The target was an oxidized purine nucleoside triphosphate hydrolase from the Patescibacteria group: MQEEKVLFKATVCIPIKDGQVLLGMKTRKIGMGCWNGYGGGVDEGETIAECAIRELEEEVGLKAKFDDLEKVAIVDFHNEKSDGSMFVSRVHFFLVKDWIGEPTETEDGAMVTPTFFDLTDLPYDKMMPADREFFPLILNGKKVLVESHYTPYQKELKREVKIQEVEELPEE

The starting design was a 69-residue minibinder: MDEELEERFSKMTPEERQAEYREIARKIVRNAKSREEMNEGLSEYEPIVDVVIELEDKDDDYDDYDDYR

This is the structural model for those sequences.
């Protein structure tokens, strides 16, 4: 029993500086209980890069410029819902190489405990399953296109994650 | 699922559940003296995550599309 797939666009920012990566603990919905980067859905009328900058500030209080962003992945998350229907989120991942401000917990945000992890010692066993597979690549200078398929709330992968290394990522 | 946890959390609003989990997560992360201790604490509270997710899934106002991941 399948329903029509719906494609959503979103961003995730991964702040990185001095050999460390900033992650937060997700407190609701998909990813709750896991360390995540900072992001959300693309609003009407904004570019993907504009969304990345806006969501970074909304979720953790950091202000970045367009030149601080490095596109590193486009990931299609094929999500099963509990009722058996499916939706697809296309998520653009950015490394954020510089910013103004200090990490903070925002009251409206989905994340708490912003924490810096050593680039060589990320908390993979408390991160989302597909992230464990592609984060090592994007944190090692690679750019990737990723296809993932998940049971509800991204609890478990339904099949092998497909990763294609590329020289450049499409804008959209 | 822990029946006592489900009963306690089912009486909360979605906002109250999120606020409670935020405090639990803060305490675990801020008090941990090592990565191993932090991970142990997070694992100990995974049943709460499971309960909250199940309750969110049953809520008629809940919509997975709002998460965009």
């Amino acid at each position: 029993m399948q329903e029509e797939k719906v494609l959503f666009k979103a961003t995730v920012c991964i702040p990185i500086k001095d050999g460390q990566v900033l992650l937060g603990m997700k407190t609701r919905k998909i990813g709750m209980g896991c360390w995540n980067g900072y992001g959300g859905g693309v609003d009407e009328g904004e570019t993907i890069a504009e969304c990345a900058i806006r969501e970074l500030e909304e979720e953790v209080g950091l202000k970045a410029k367009f030149d601080d962003l490095e596109k590193v992945a486009i990931v299609d998350f094929h999500n099963e819902k509990s009722d058996g229907s499916m939706f697809v989120s296309r998520v653009h991942f950015f490394l954020v190489k510089d910013w103004i401000g200090e990490p903070t917990e925002t009251e409206d945000g989905a994340m708490v405990t912003p924490t810096f992890f050593d680039l060589t010692d990320l908390p993979y066993d408390k991160m989302m399953p597909a992230d464990r597979e592609f984060f090592p690549l994007i944190l090692n200078g690679k750019k990737v296109l990723v296809e993932s398929h998940y049971t509800p709330y991204q609890k478990e992968l339904k099949r092998e994650v497909k990763i294609q290394e590329v020289e450049e990522l499409p804008e959209e | 699922m822990d029946e006592e946890l489900e009963e306690r959390f089912s009486k909360m609003t979605p906002e109250e559940r999120q606020a409670e989990y935020r405090e639990i997560a803060r305490k675990i992360v801020r008090n941990a003296k090592s990565r191993e201790e932090m991970n142990e604490g997070l694992s100990e509270y995974e049943p709460i995550v499971d309960v909250v997710i199940e309750l969110e899934d049953k809520d008629d106002d809940y919509d997975d599309y709002d998460d965009y991941r």

Let's look at the site. The binder's second helix lay against the target's Thr27, Arg28, Glu105 and Val112. Its third helix ran past Trp35, Phe117, Lys126, Met32 and Tyr153, and its tail reached toward Phe8, Phe77 and Asp131. Every structure and binding change here was computed, not observed.

## Mutant 1: Y45Q, V52I, R69F

Here's what these mutations did: they left predicted affinity about unchanged. Binder Arg69 had formed a salt bridge with target Asp131 and a hydrogen bond to Asn36. Phenylalanine lay against target Phe8, Ala10, Gly39 and Gly40 instead, perhaps a compensating trade. Binder position 52 still met target Met32, and 45 had no lasting contact either way. The start remained the running best.

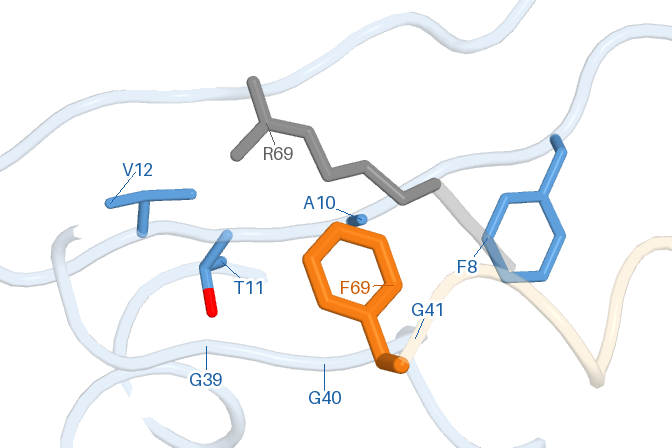
R69F near target Phe8, Ala10 and Gly40, old binder overlaid on the new pose, with the old side chain gray, the new orange and target residues blue. These views use one predicted model apiece and draw its polar contacts as dashes; the text goes by what most predictions agree on, which may be fewer bonds.

## Mutant 2: Q18F, R22K, R30P

Under these mutations, the modelled interface became far weaker. Binder Gln18 had hydrogen-bonded to target Thr27, Arg22 to the target backbone, and Arg30 had paired with target Glu105. The mutant could not be placed reliably, so its contacts were unknown. Proline lacks the backbone NH a helix needs, making it one plausible culprit.

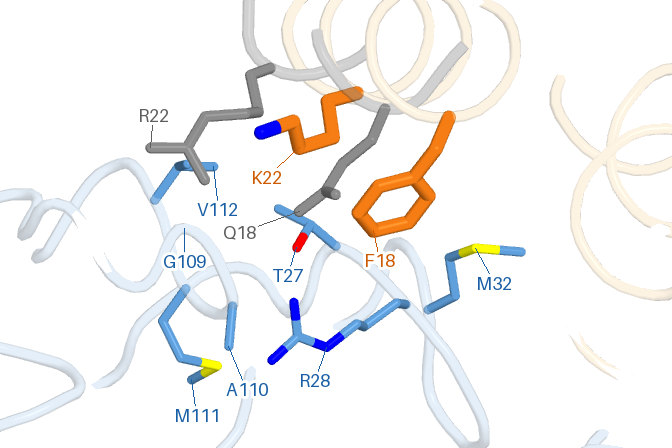
R22K and Q18F near target Thr27, Arg28 and Val112.

## Mutant 3: Y21N, R22I, Y65F

This trio was likely a far poorer binder than the running best. Binder Tyr21 had covered target Thr27, Met32 and Gly33, Arg22 had met Val112, and Tyr65 had touched Phe8. Again, no dependable pose emerged. Replacing Tyr21's broad ring with a small amide may have removed important packing, though that mutation wasn't tested alone.

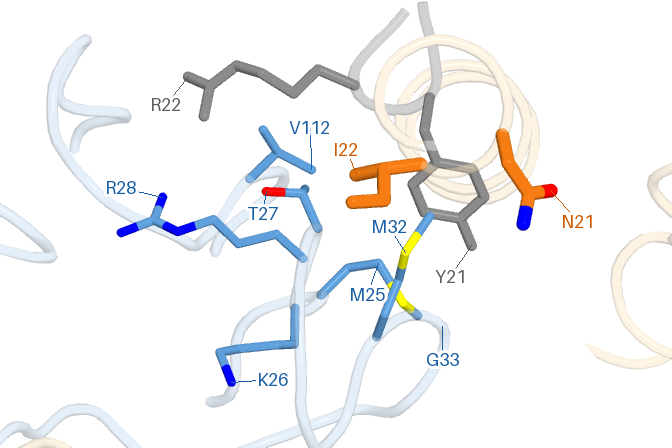
R22I and Y21N near target Thr27, Met32 and Val112, overlaid on the earlier pose.

## Mutant 4: Q18H, N39T

Set against the running best, this variant's predicted binding was inferior. The pose shifted: binder position 18 left target Thr27 and Arg28 for Glu107 and Asp108, while position 39 left Lys126 and only grazed Met32 and Gly33. Binder Tyr21 also lost target Met32, so the cost may have come from the wider rearrangement.

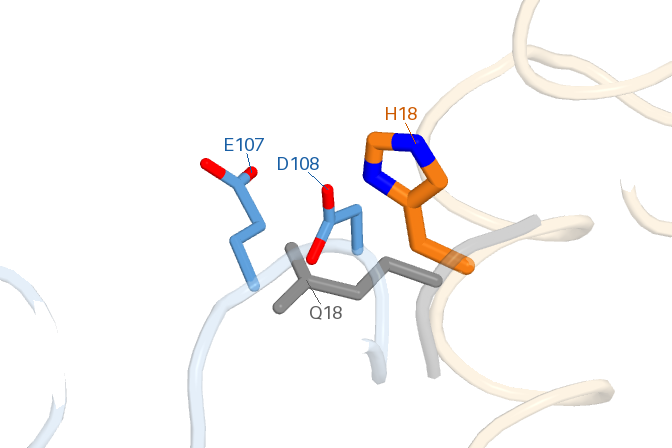
Q18H near target Glu107 and Asp108, with the old binder overlaid on the new pose.

## Mutant 5: R35H, L42M, I53W

Consider this combination, which worsened computed binding. Binder His35 kept target Phe117 but replaced arginine's salt bridge to Asp121 with a hydrogen bond. Met42, like leucine, touched target Met25 and Lys126. Trp53 reached beyond target Tyr153 to Lys29, Met32 and Lys155, while binder Glu56 and Tyr62 lost contacts. The bulky indole may have crowded its neighbours.

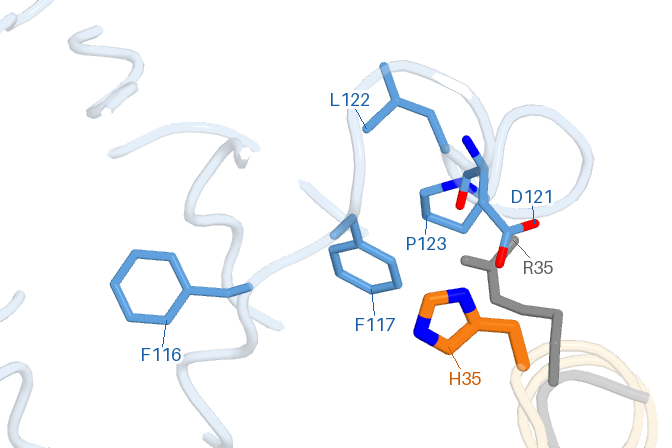
R35H near target Phe117 and Asp121.

## Mutant 6: R35K, L42F

With this pair, binding rose, per the model, giving a new running best. Binder Lys35 stayed against target Phe117 and Asp121 but lost arginine's salt bridge. At binder position 42, phenylalanine kept target Met25 and exchanged Lys126 for Trp35. An aromatic ring suits a methionine and tryptophan surface, which could explain the gain, although the mutations came together.

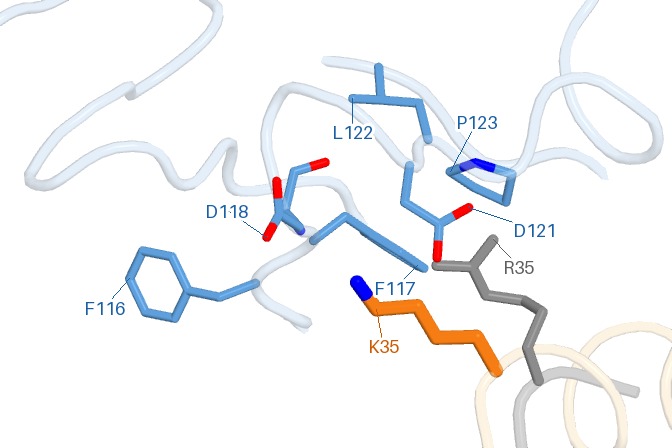
R35K near target Phe117, Asp121 and Pro123.

## Mutant 7: Q18H, F42L, R69L

Here's what these did: they lowered predicted affinity sharply. Binder His18 touched target Arg28 without glutamine's hydrogen bonds, and Leu42 gave up target Trp35 for Lys126. Leu69 abandoned target Phe77, Met128 and Asp131 for Phe8, Ala10 and Gly40. Losing aromatic packing and a salt bridge together may have been too much, and the running best stood.

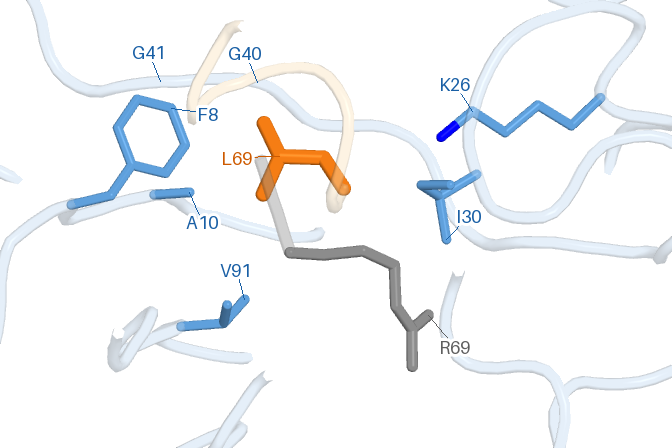
R69L near target Phe8, Ala10, Lys26 and Gly40.

## Mutant 8: R22I, E56W

Under this pair, the modelled interface was about as strong as before, and neither mutation was kept. Binder Ile22 lost arginine's hydrogen bonds to the target backbone but still covered Thr27 and Val112. Trp56 traded a bond to target Lys29's backbone for contact with Arg28 and Met32. This suggested that R22I alone hadn't caused mutant 3's collapse.

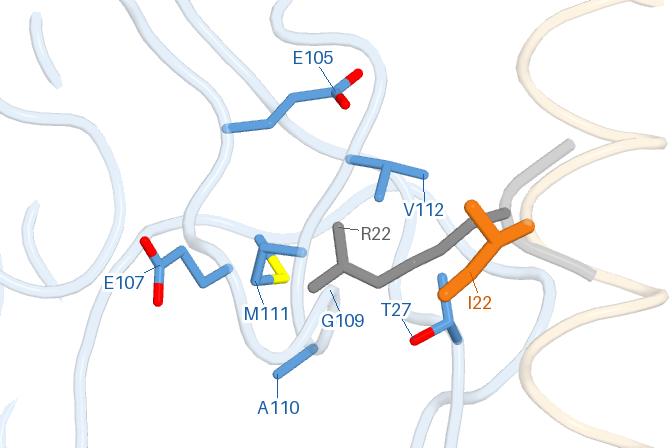
R22I near target Thr27, Gly109 and Val112.

## Mutant 9: V29I, D67L, R69M

These three made a likely poorer binder than the running best. In a shifted pose, binder Ile29 added target Trp35 to its Thr113 contact. But Leu67 met target Ile30 in place of aspartate's salt bridge to Lys26, and Met69 touched only Gly40. Nonpolar side chains apparently couldn't replace both of those charged anchors.

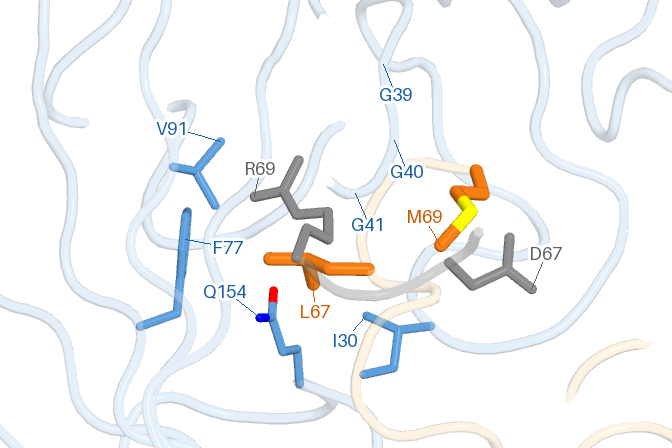
R69M and D67L near target Ile30 and Gly40, with the old binder overlaid on the new pose.

## Mutant 10: R22M, V29N

Compared with the running best, this variant's predicted binding was essentially indistinguishable, so it wasn't adopted. Binder Met22 kept target Thr27 and Val112 without arginine's hydrogen bonds, and Asn29, like valine, rested on target Thr113. Covering the surface seemed to matter more at position 22 than carrying a charge.

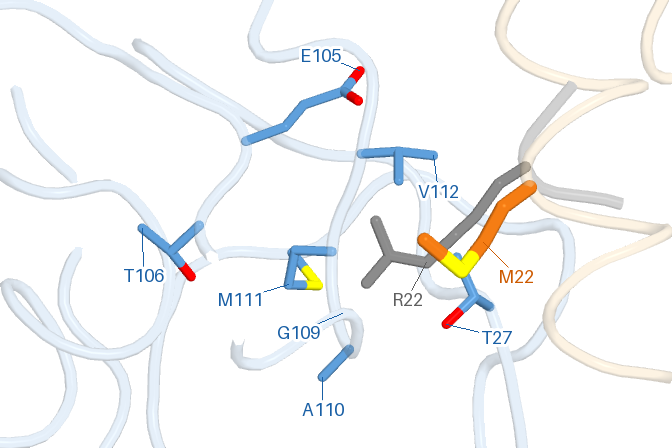
R22M near target Thr27, Gly109 and Val112.

## Mutant 11: M38Q, F42Y, E46N

Consider this set, which greatly worsened computed binding. Binder Met38 had nestled against target Trp35 and Phe117, whereas glutamine only brushed Thr115. Tyr42 kept target Trp35 but left Met25 for Thr115 and Phe117. Asn46 lost glutamate's salt bridge to target Lys126. Added polarity on a greasy patch, plus a missing charge, probably accounted for the fall.

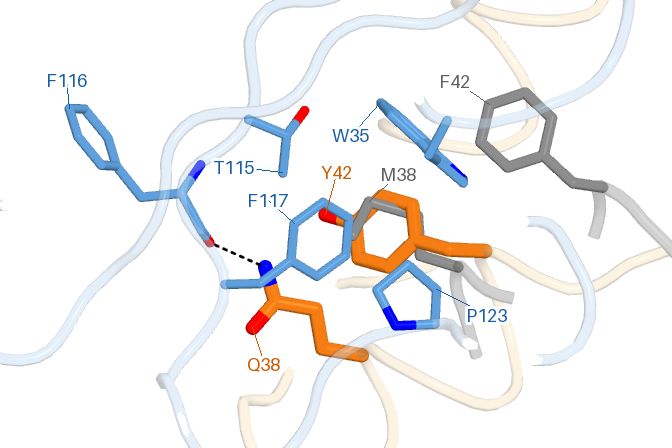
F42Y and M38Q near target Trp35, Thr115 and Phe117, with the old binder overlaid on the new pose.

## Mutant 12: R22N, S43I

With these two, binding dropped, per the model. Binder Asn22 retained target Thr27, Val112 and a bond to Gly109's backbone, losing the one to Thr106. Ser43 had skimmed target Lys126, and isoleucine found no stable partner. These modest contact changes didn't clearly explain the loss.

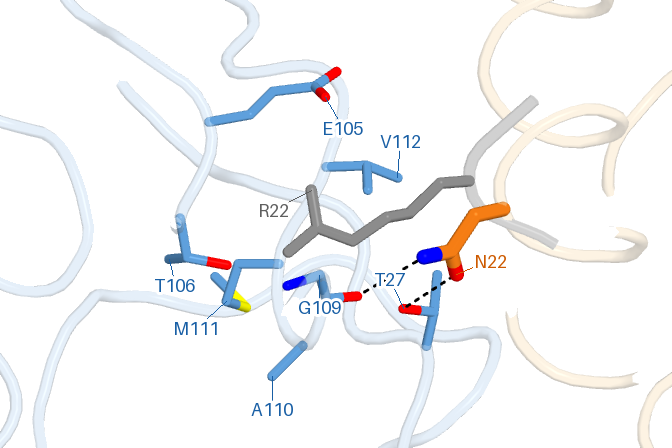
R22N near target Thr27, Gly109 and Val112.

## Mutant 13: Q18H, V52I, I53L

Here's what these did: they raised predicted affinity, and all three entered the running best. Binder His18 kept target Arg28 but shed glutamine's hydrogen bonds, while Ile52 stayed on target Met32. Where isoleucine 53 had met only target Tyr153, leucine also reached Lys29 and Met32. Leucine also favours helices, making it a plausible contributor, though it wasn't isolated.

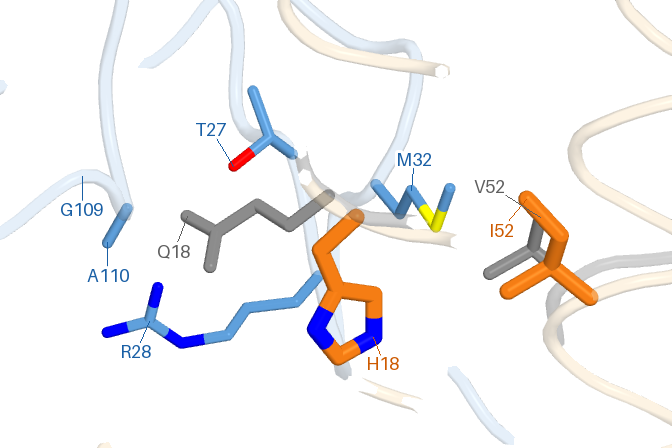
Q18H and V52I near target Thr27, Arg28 and Met32.

## Mutant 14: V49M, I52N, Y62F

Under these mutations, the modelled interface became weaker. Binder Met49 kept target Met32 and added Gly33. Asn52 also remained on target Met32, but set a polar amide against that nonpolar side chain, a likely cost. Phe62 lost tyrosine's contact with target Lys29.

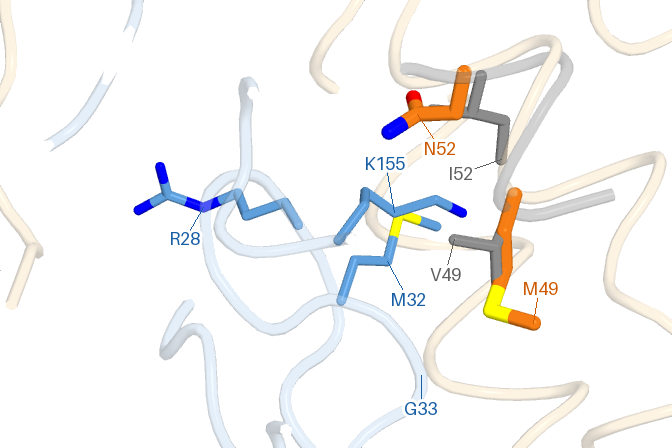
V49M and I52N near target Met32 and Gly33.

## Mutant 15: R22Q, A25R, L53S

This trio was likely a much poorer binder than the running best. Binder Arg25 gained a salt bridge to target Glu105, beyond alanine's reach, but binder Arg26 lost its own. Gln22 bonded to target Gly109's backbone while leaving Thr27 and Val112, and Ser53 scarcely reached target Met32 and Tyr153. Packing was thus lost in two places, a probable explanation.

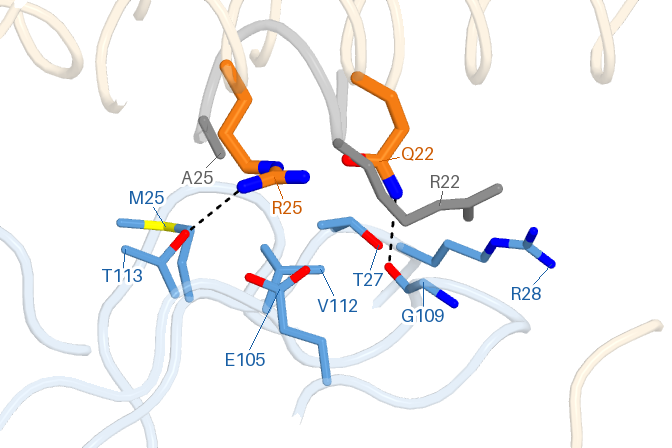
R22Q and A25R near target Thr27, Glu105, Gly109 and Val112.

## Mutant 16: S43L, R69F

Against the running best, this variant's predicted binding was inferior. Binder Leu43 leaned on target Lys126 more firmly than serine had, while binder Asn39 lost that contact. Phe69 gave up arginine's links to target Asn36 and Asp131 for Ile30 and Gly40. Unlike in mutant 1, it missed target Phe8 and Ala10, and so perhaps compensated less.

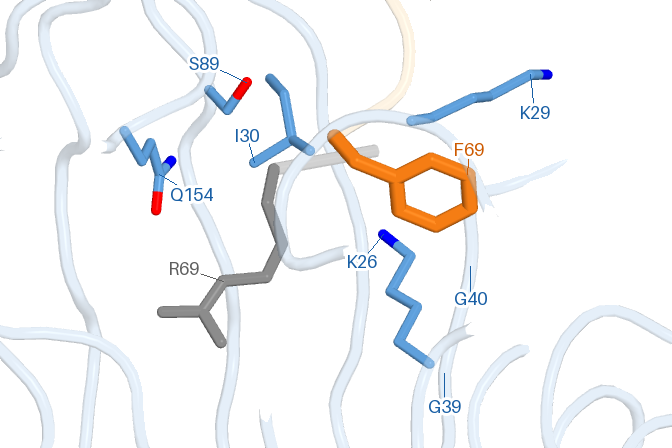
R69F near target Ile30, Gly39 and Gly40.

The overall best was mutant 13, carrying Q18H, R35K, L42F, V52I and I53L. It had a confidently modelled interface and was predicted to bind far better than the start.

Its sequence was: MDEELEERFSKMTPEERHAEYREIARKIVRNAKSKEEMNEGFSEYEPIVDVILELEDKDDDYDDYDDYR

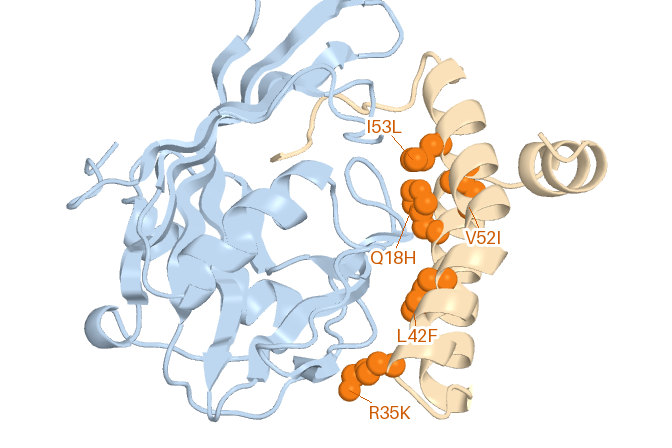
The final complex, target pale blue and binder pale orange, with side chains changed from the start as orange spheres.

So what did this target want? With the caveat that mutations always came in groups, the predictions favored nonpolar cover for two patches. Binder Met38 and Phe42 served the one formed by target Met25, Trp35 and Phe117. Binder Tyr21, Val49, Ile52 and Leu53 surrounded target Met32.

Around these, they favored complementary charges: binder Glu46 at target Lys126, Asp67 at Lys26, Arg26 at Glu105, and Arg69 at Asp131, although phenylalanine at 69 was tolerated once. Binder position 22 accepted arginine, isoleucine or methionine lying across target Thr27 and Val112. The best design held His18 and Lys35 without the original hydrogen bonds at 18 or salt bridge at 35.

The predictions argued against polar replacements at binder positions 21, 38, 42 and 52, serine or tryptophan at 53, proline within the second helix, and stripping the charges from 67 and 69 together.